Engineer: The target is NTP pyrophosphatase (non-canonical NTP hydrolase) from Alphaproteobacteria: MTRFPPKMSHLENEAHNGIEALQQLAHETAKNAGWYTDPATGEKVERNFGEVVALMHSELSEALEADRKGSKDDKLHWRDGREVEFADCILRILDTAAALNLDVAGALIEKNRYNRQRADHKLQNRVAEGGKKY

The starting nanobody, numbered sequentially along its chain, is: QVQLVESGGGLVQAGGSLRLSCAASGRLEDIYLVGWFRQAPGKERDIVAAINRLGDPTYYADSVKGRFTISRDNAKNTVYLQMNSLKPEDTAVYYCNAILSKWGSPPGYRSWGQGTQVTVSS

Predicted complex (target, then binder):
Amino acid sequence: MTRFPPKMSHLENEAHNGIEALQQLAHETAKNAGWYTDPATGEKVERNFGEVVALMHSELSEALEADRKGSKDDKLHWRDGREVEFADCILRILDTAAALNLDVAGALIEKNRYNRQRADHKLQNRVAEGGKKY
Amino acid sequence: QVQLVESGGGLVQAGGSLRLSCAASGRLEDIYLVGWFRQAPGKERDIVAAINRLGDPTYYADSVKGRFTISRDNAKNTVYLQMNSLKPEDTAVYYCNAILSKWGSPPGYRSWGQGTQVTVSS
């Protein structure tokens, strides 16, 4: 059961739905590529969590390298390499979320809402207290 | 296809050190991610450390952090696992394997090799 925050705004609802759809697409891509099937037995397998996280880290490392070299993606030649490596990392996260039944879409909305409220509260407190600086 | 062969295992006393080698038969820089794994008797094979093709260590299992160091020497076509402060719990067969390229590639493992036995005596 997906845990929703209290009533979402239209934009939050659209974002949540978009993330859910992308998660489905990513997971189907990984399944079709055989990531969850033992090639020797045909049986379903669970992916090692440490391994999937290592792959996520490696995508971010590739993004740093692309930034250093100013390079384009080697397959999507028209795209900044950083764009593609960030996208690859996101796809791995969403695929993993699907495989482990983690509500990343809900968490994203709730955490962003929490962070926005913290920022607003901090600004209002500074103004209310005579504009103290750090 | 690039083959990876493990070596460097042996018998060592607790507190000792070993350096494992993972030698590639082809260009090591063509392998996006290399992982060291271990399998103790009766247990699943678990990832211990990983290093990407840029030489950045991208993962260490909590049980080995601060004791093990993964490194990569493309000129020698070899990935190393330096194992310090060894404990009896580190006893296992150690394997290296390629984790395949970027998103959308086939599953991450090639054929597993024979591995190299590490035995840590108390």

Analyst: All structures and binding effects here are computed, not measured.

Engineer: Leu33→Lys + Thr58→Arg in the binder: good idea or bad idea for binding?

Analyst: Bad idea; predicted binding drops. In the starting design, our template, CDR1 Leu33 rests against target Ala54 and Leu55, and CDR2 Thr58 against target His57 and Ser58. The mutant has no reliable placement. A charge may be unwelcome on that nonpolar alanine and leucine patch, but either swap could be responsible.

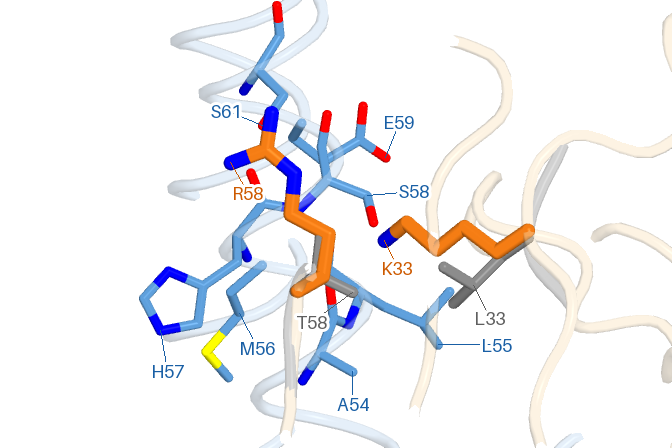
Leu33→Lys + Thr58→Arg laid onto the template's pose, with old side chains gray, new ones orange, and target residues, including Ala54, Leu55, His57 and Ser58, blue. In every panel, a dashed line is a polar contact in that particular model; only those that persist from model to model count as bonds in the text.

Engineer: Will the target be bound less tightly after Asn52→Leu + Ser105→Asn?

Analyst: Yes, less tightly, by the prediction. Template Asn52 in CDR2 hydrogen-bonds to target Ser61, and Ser105 in CDR3 has a backbone hydrogen bond to target Trp35. The mutant's pose is uncertain. Leucine's side chain cannot hydrogen-bond, which is a plausible cost, though the swaps aren't separated.

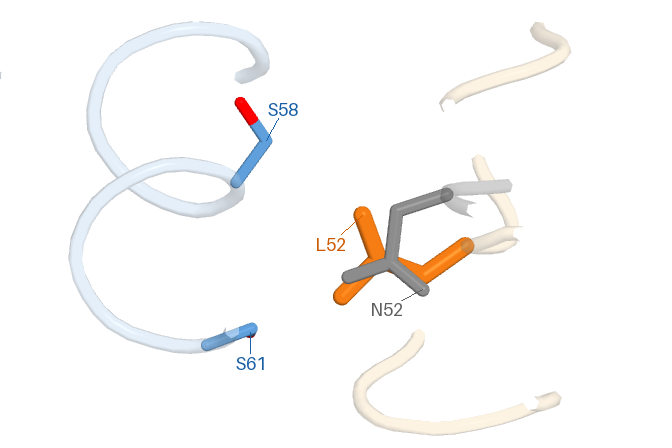
Asn52→Leu beside target Ser58 and Ser61.

Engineer: Real talk, is Leu54→Glu bad news for binding?

Analyst: No, the prediction is neutral, and the template stays. CDR2 Leu54 lies against target Glu65, whereas the glutamate sits near the like charge of target Glu62. Binder Arg53 loses its salt bridge to that residue, and binder Asn52 and Thr58 let go of target Ser61 and His57, respectively. The contacts don't explain why this costs so little.

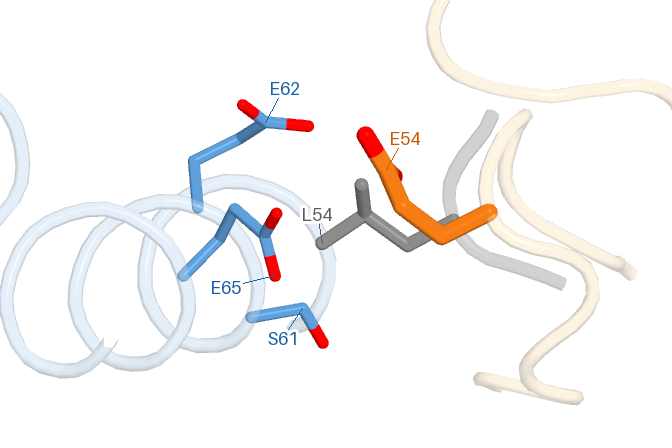
Leu54→Glu with target Ser61, Glu62 and Glu65.

Engineer: Is Pro107→Ala a good idea or a bad one?

Analyst: A bad one; modelled binding falls. Pro107 in CDR3 nestles against target Gly34 and Trp35, and the alanine mutant can't be placed with confidence. Proline's ring may supply both a surface for the tryptophan and stiffness for this version of the loop.

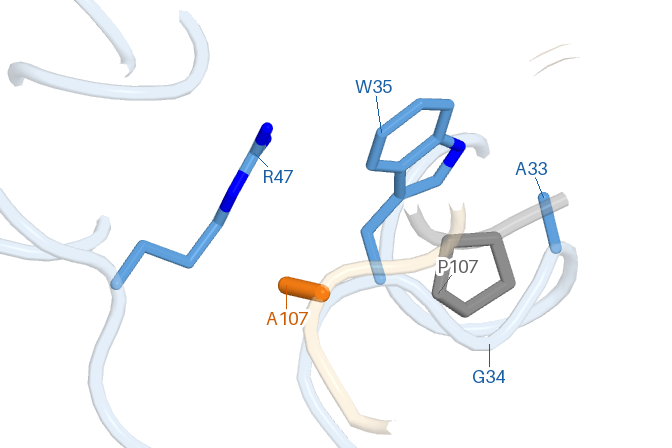
Pro107→Ala near target Ala33, Gly34, Trp35 and Arg47.

Engineer: Does Ser105→Ile loosen the hold on the target?

Analyst: No, it's predicted to be about equally tight, so serine stays. The backbone hydrogen bond to target Trp35 gives way to a glancing contact, and binder Tyr32 loses target Ser58, Glu59 and Glu62. Meanwhile, binder Leu100 settles against target Leu55, and binder Pro106 against target Gly34 and Trp35. Those gains may offset the losses.

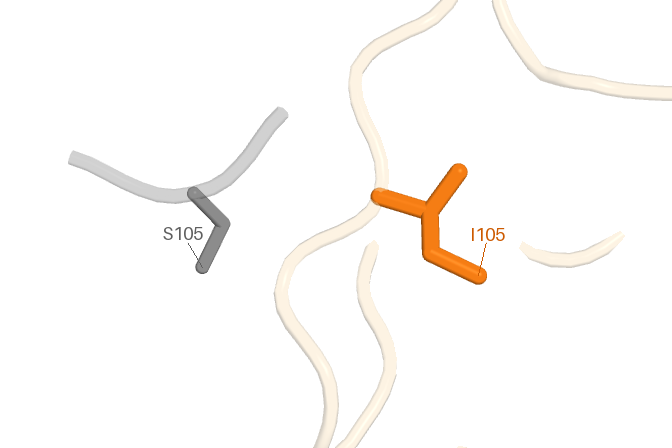
Ser105→Ile, with the old binder laid onto the new pose and no target residue close enough to draw.

Engineer: Is Lys102→Leu bad news?

Analyst: Yes, predicted binding suffers. Lys102 in CDR3 forms a salt bridge with target Glu85, and the mutant has no trustworthy pose. The likely cost is trading a complementary positive charge for a greasy side chain on an acidic surface.

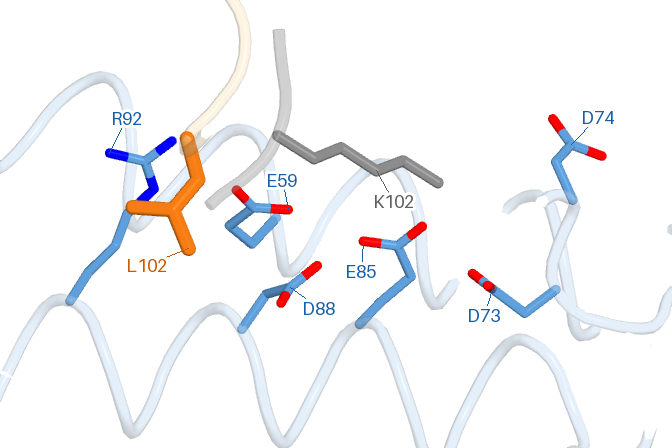
Lys102→Leu with target residues including Glu59, Glu85, Asp88 and Arg92.

Engineer: Tyr109→Arg: good idea or bad idea?

Analyst: Neither, really. Computed binding holds steady, and the swap isn't kept. Neither side chain makes a lasting target contact from this CDR3 position, which fits the lack of change.

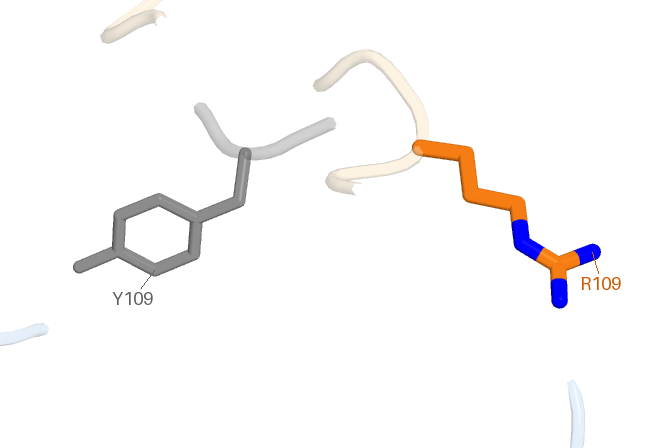
Tyr109→Arg, with the old binder laid onto the new pose and no target residue within drawing range.

Engineer: Will the target be held less tightly after Tyr109→Leu?

Analyst: Yes, less tightly in the model, and the pose becomes uncertain. Binder Tyr109 has no stable target contact to lose, and arginine is tolerated there, so the contacts leave this unexplained.

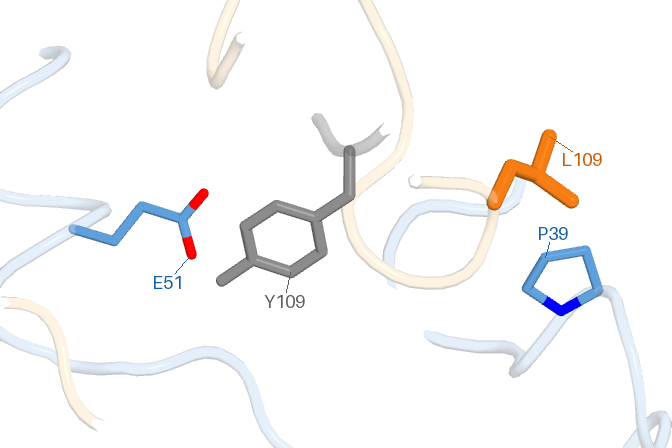
Tyr109→Leu laid onto the template's pose, with target Pro39 and Glu51.

Engineer: Is Asn52→Arg + Leu100→Ile bad news for binding?

Analyst: Yes, binding is expected to suffer. Template Asn52 hydrogen-bonds to target Ser61, while CDR3 Leu100 only grazes target Leu55. No dependable pose emerges for the mutant. Both mutants that replace Asn52 fare worse, suggesting that a small polar residue fits there, but each carries a second swap.

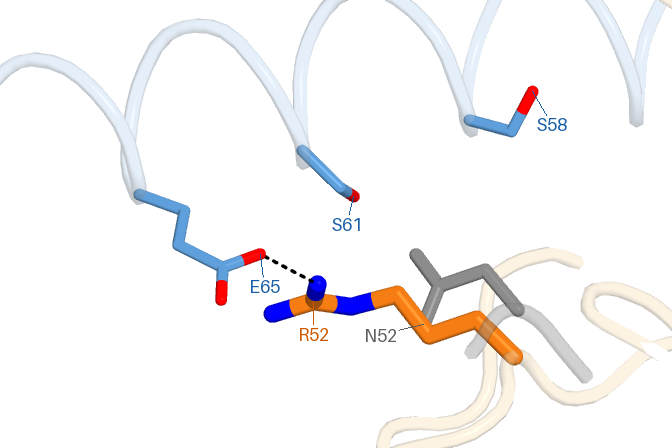
Asn52→Arg beside target Ser58, Ser61 and Glu65.

Engineer: How about Tyr32→Phe + Asn97→His, good idea or bad?

Analyst: Good idea; predicted affinity rises, and this becomes the template. CDR1 Tyr32 lies against target Leu55, Ser58 and Glu62 and hydrogen-bonds to target Glu59. Phenylalanine gives up that bond, but its ring packs along the same stretch, Glu59 included. In CDR3, His97 brushes target Glu51, where asparagine had no stable contact, and binder Tyr59 comes off target Ala54. The hydroxyl at binder position 32 looks dispensable, though neither swap can take the credit alone.

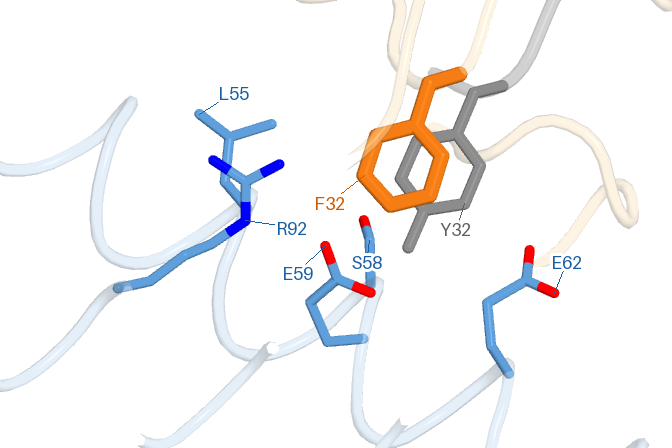
Tyr32→Phe with target Leu55, Ser58, Glu59, Glu62 and Arg92.

Engineer: Will the target be bound less tightly after Pro106→Gly + Gly108→Pro?

Analyst: No, far more tightly, says the prediction, and both swaps join the template. Binder Gly108 has no stable contact, but Pro108 sits against target Trp35. Binder position 106 only skims the target before and after. Binder Pro107 leaves target Gly34 and Trp35, and binder Ser105 loses its backbone bond to that tryptophan.

Elsewhere, binder Asn52 meets target Ser58, and binder Asp56 and His97 gain hydrogen bonds to target Ser61 and Glu51, respectively. Exchanging the rigid and flexible residues may reshape CDR3 so that the whole binder seats better.

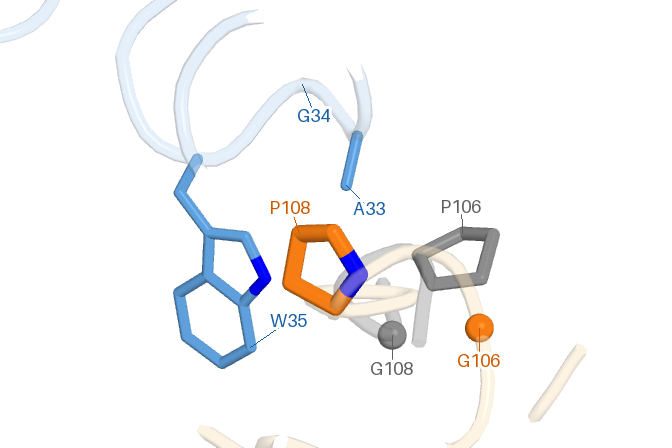
Pro106→Gly + Gly108→Pro near target Ala33, Gly34 and Trp35, with the old binder laid onto the new pose.

Engineer: Real talk, is Phe32→Ile + Asp56→Gln bad news?

Analyst: Yes, modelled binding suffers badly. CDR2 Gln56 keeps the hydrogen bond to target Ser61, but Ile32 merely grazes target Leu55 and Ser58 and no longer reaches Glu59 or Glu62. Binder Leu54 also comes off target Glu62. Binder Trp103 loses a backbone hydrogen bond to target Glu59, and binder Arg110 its bond to the backbone of target Trp35. The missing ring is the likelier cause, though it isn't isolated.

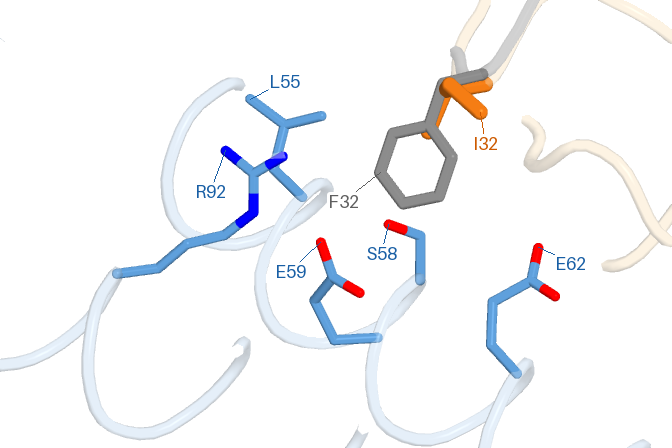
Phe32→Ile with target Leu55, Ser58, Glu59, Glu62 and Arg92.

Engineer: Leu54→Trp: good idea or bad idea for binding?

Analyst: Bad idea; predicted binding drops sharply. Like leucine, tryptophan lies against target Ser61, Glu62 and Glu65, and it adds a hydrogen bond to Glu62. Binder Arg110 gains a salt bridge with target Glu51 but loses the backbone of target Trp35, and binder Asp56 loses its bond to target Ser61. The bulky ring may shift how the binder sits, at a cost the new contacts don't repay.

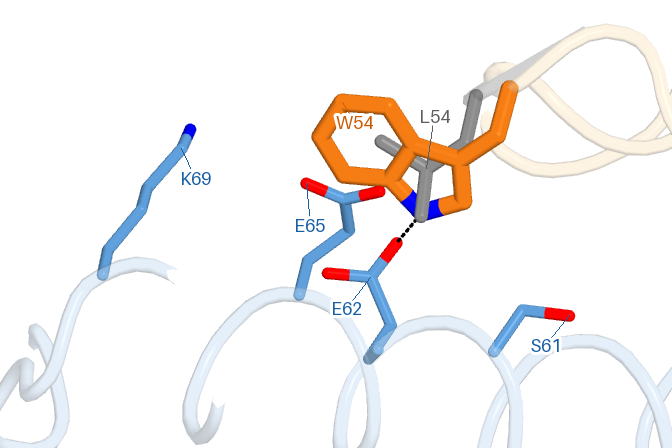
Leu54→Trp beside target Ser61, Glu62, Glu65 and Lys69.

Engineer: Is the grip on the target weaker after Thr58→Lys?

Analyst: No, it's computed to be about the same, so threonine stays. Lysine keeps the packing against target Ala54 and His57 and adds a hydrogen bond to target Ser61, while binder Asp56 loses its own bond there. Binder Arg110 gains a bond to the backbone of target Gly34, but binder Asn52 and Leu54 slip off target Ser58 and Glu62, respectively. It looks like an even trade.

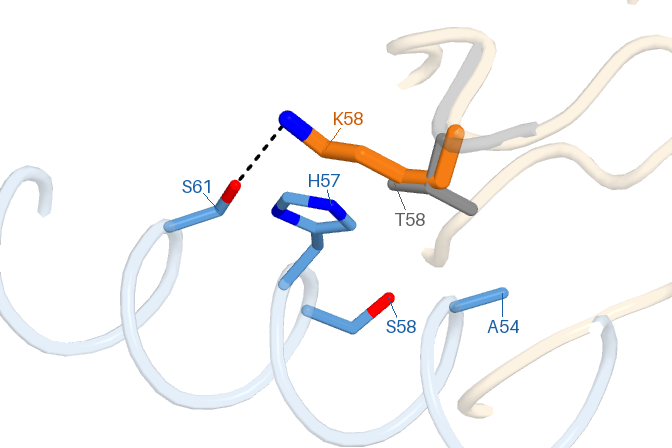
Thr58→Lys with target Ala54, His57, Ser58 and Ser61.

Engineer: Is Leu33→Lys + Leu54→Trp bad news for binding?

Analyst: Yes, predicted binding suffers greatly. Template Leu33 covers target Ala54 and Leu55, and template Leu54 covers target Ser61, Glu62 and Glu65. The mutant can't be reliably positioned. The tryptophan is very costly by itself, so the lysine's share is unknown.

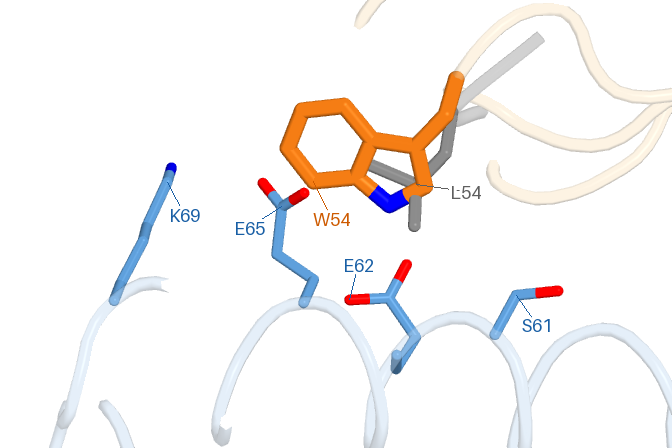
Leu54→Trp laid onto the template's pose, near target Ser61, Glu62, Glu65 and Lys69.

Engineer: Phe32→Leu + Leu54→Ile: good idea or bad?

Analyst: Bad; computed affinity falls steeply. Of their former target partners, binder position 32 retains only Leu55, and position 54 only Ser61. Binder Trp103 loses its backbone bond to target Glu59. Binder Arg53 gains a salt bridge with target Glu65, and binder Ser101 meets target Trp35, apparently without making up the difference. Both swaps stay hydrophobic, so shape and reach probably matter along this helix.

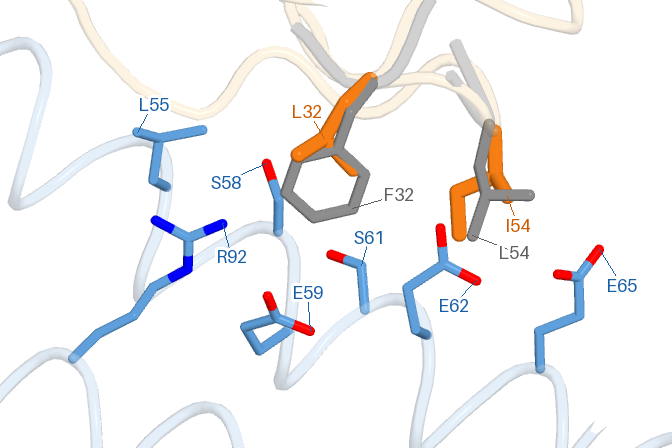
Phe32→Leu + Leu54→Ile with target residues including Leu55, Glu59, Ser61, Glu62 and Glu65.

Engineer: Will the target be bound less tightly after Phe32→Ile + Arg110→Ile?

Analyst: Yes, far less tightly in the prediction. Binder Ile32 again just skims target Leu55 and Ser58, and binder Trp103 loses its backbone bond to target Glu59. Replacing CDR3 Arg110 removes a like charge near target Arg47, but also the bond to the backbone of target Trp35, and isoleucine finds no lasting contact. Every mutant lacking a ring at binder position 32 fares far worse, which implicates the ring, although each has another swap.

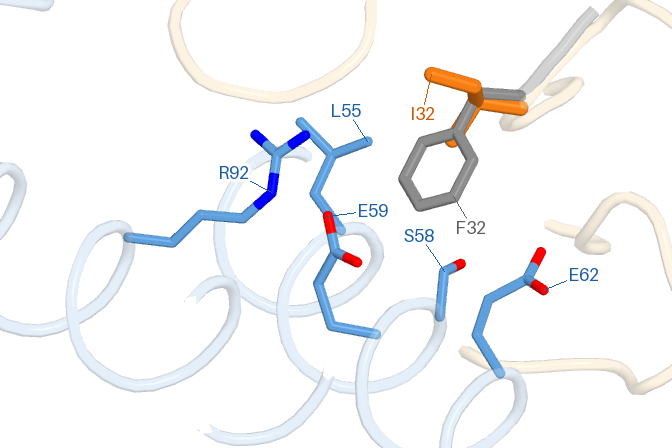
Phe32→Ile near target Leu55, Ser58, Glu59, Glu62 and Arg92.

Engineer: Is Tyr109→Gly bad news for binding?

Analyst: No, good news: predicted binding rises, and the swap is kept. Neither residue holds a stable target contact, though binder Asn52 gains a hydrogen bond to target Ser58. Glycine may allow a backbone shape beside binder Pro108 that larger residues disfavor. That is tentative, since the arginine and leucine mutants come from an earlier template.

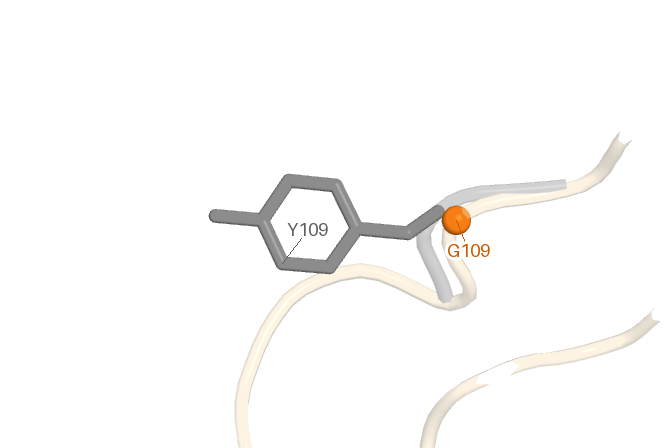
Tyr109→Gly, with no target residue near enough to draw.

Engineer: Which design comes out best overall?

Analyst: That one, which is predicted to bind far better than the start and has a confidently modelled interface. It carries Tyr32→Phe + Asn97→His + Pro106→Gly + Gly108→Pro + Tyr109→Gly: QVQLVESGGGLVQAGGSLRLSCAASGRLEDIFLVGWFRQAPGKERDIVAAINRLGDPTYYADSVKGRFTISRDNAKNTVYLQMNSLKPEDTAVYYCHAILSKWGSGPPGRSWGQGTQVTVSS

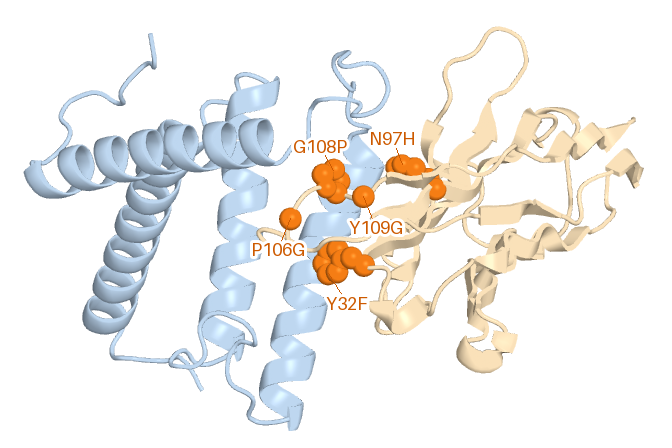
The whole final complex, with the target pale blue, the binder pale orange and side chains that differ from the start as orange spheres.

Engineer: So what does this target want from a binder?

Analyst: The predictions favor well-fitted nonpolar side chains along the target helix from Gly50 to Glu65: an aromatic ring at binder position 32, with leucines at 33 and 54. Polar binder residues surround them. Asn52 and Asp56 hydrogen-bond to target Ser61, His97 bonds to target Glu51, and the positive Arg53 and Lys102 pair with target Glu62 and Glu85.

Binder Trp103 reaches across target Ala26, Thr29, Ala30, Asp88, Leu91, Arg92 and Asp95, and framework Phe37, Asp46 and Ile47 gather around target Asn48, though no mutant tests these binder positions. Around target Trp35, the favored CDR3 has Pro108 for packing, glycines at 106 and 109, and Arg110 bonding to the target's backbone.

The predictions argue against tryptophan at binder position 54 and leucine at 102 or 109, and, in the starting loop, alanine at 107. With less certainty, because the swaps come in pairs, they also disfavor an aliphatic residue at 32, lysine at 33, and leucine or arginine at 52.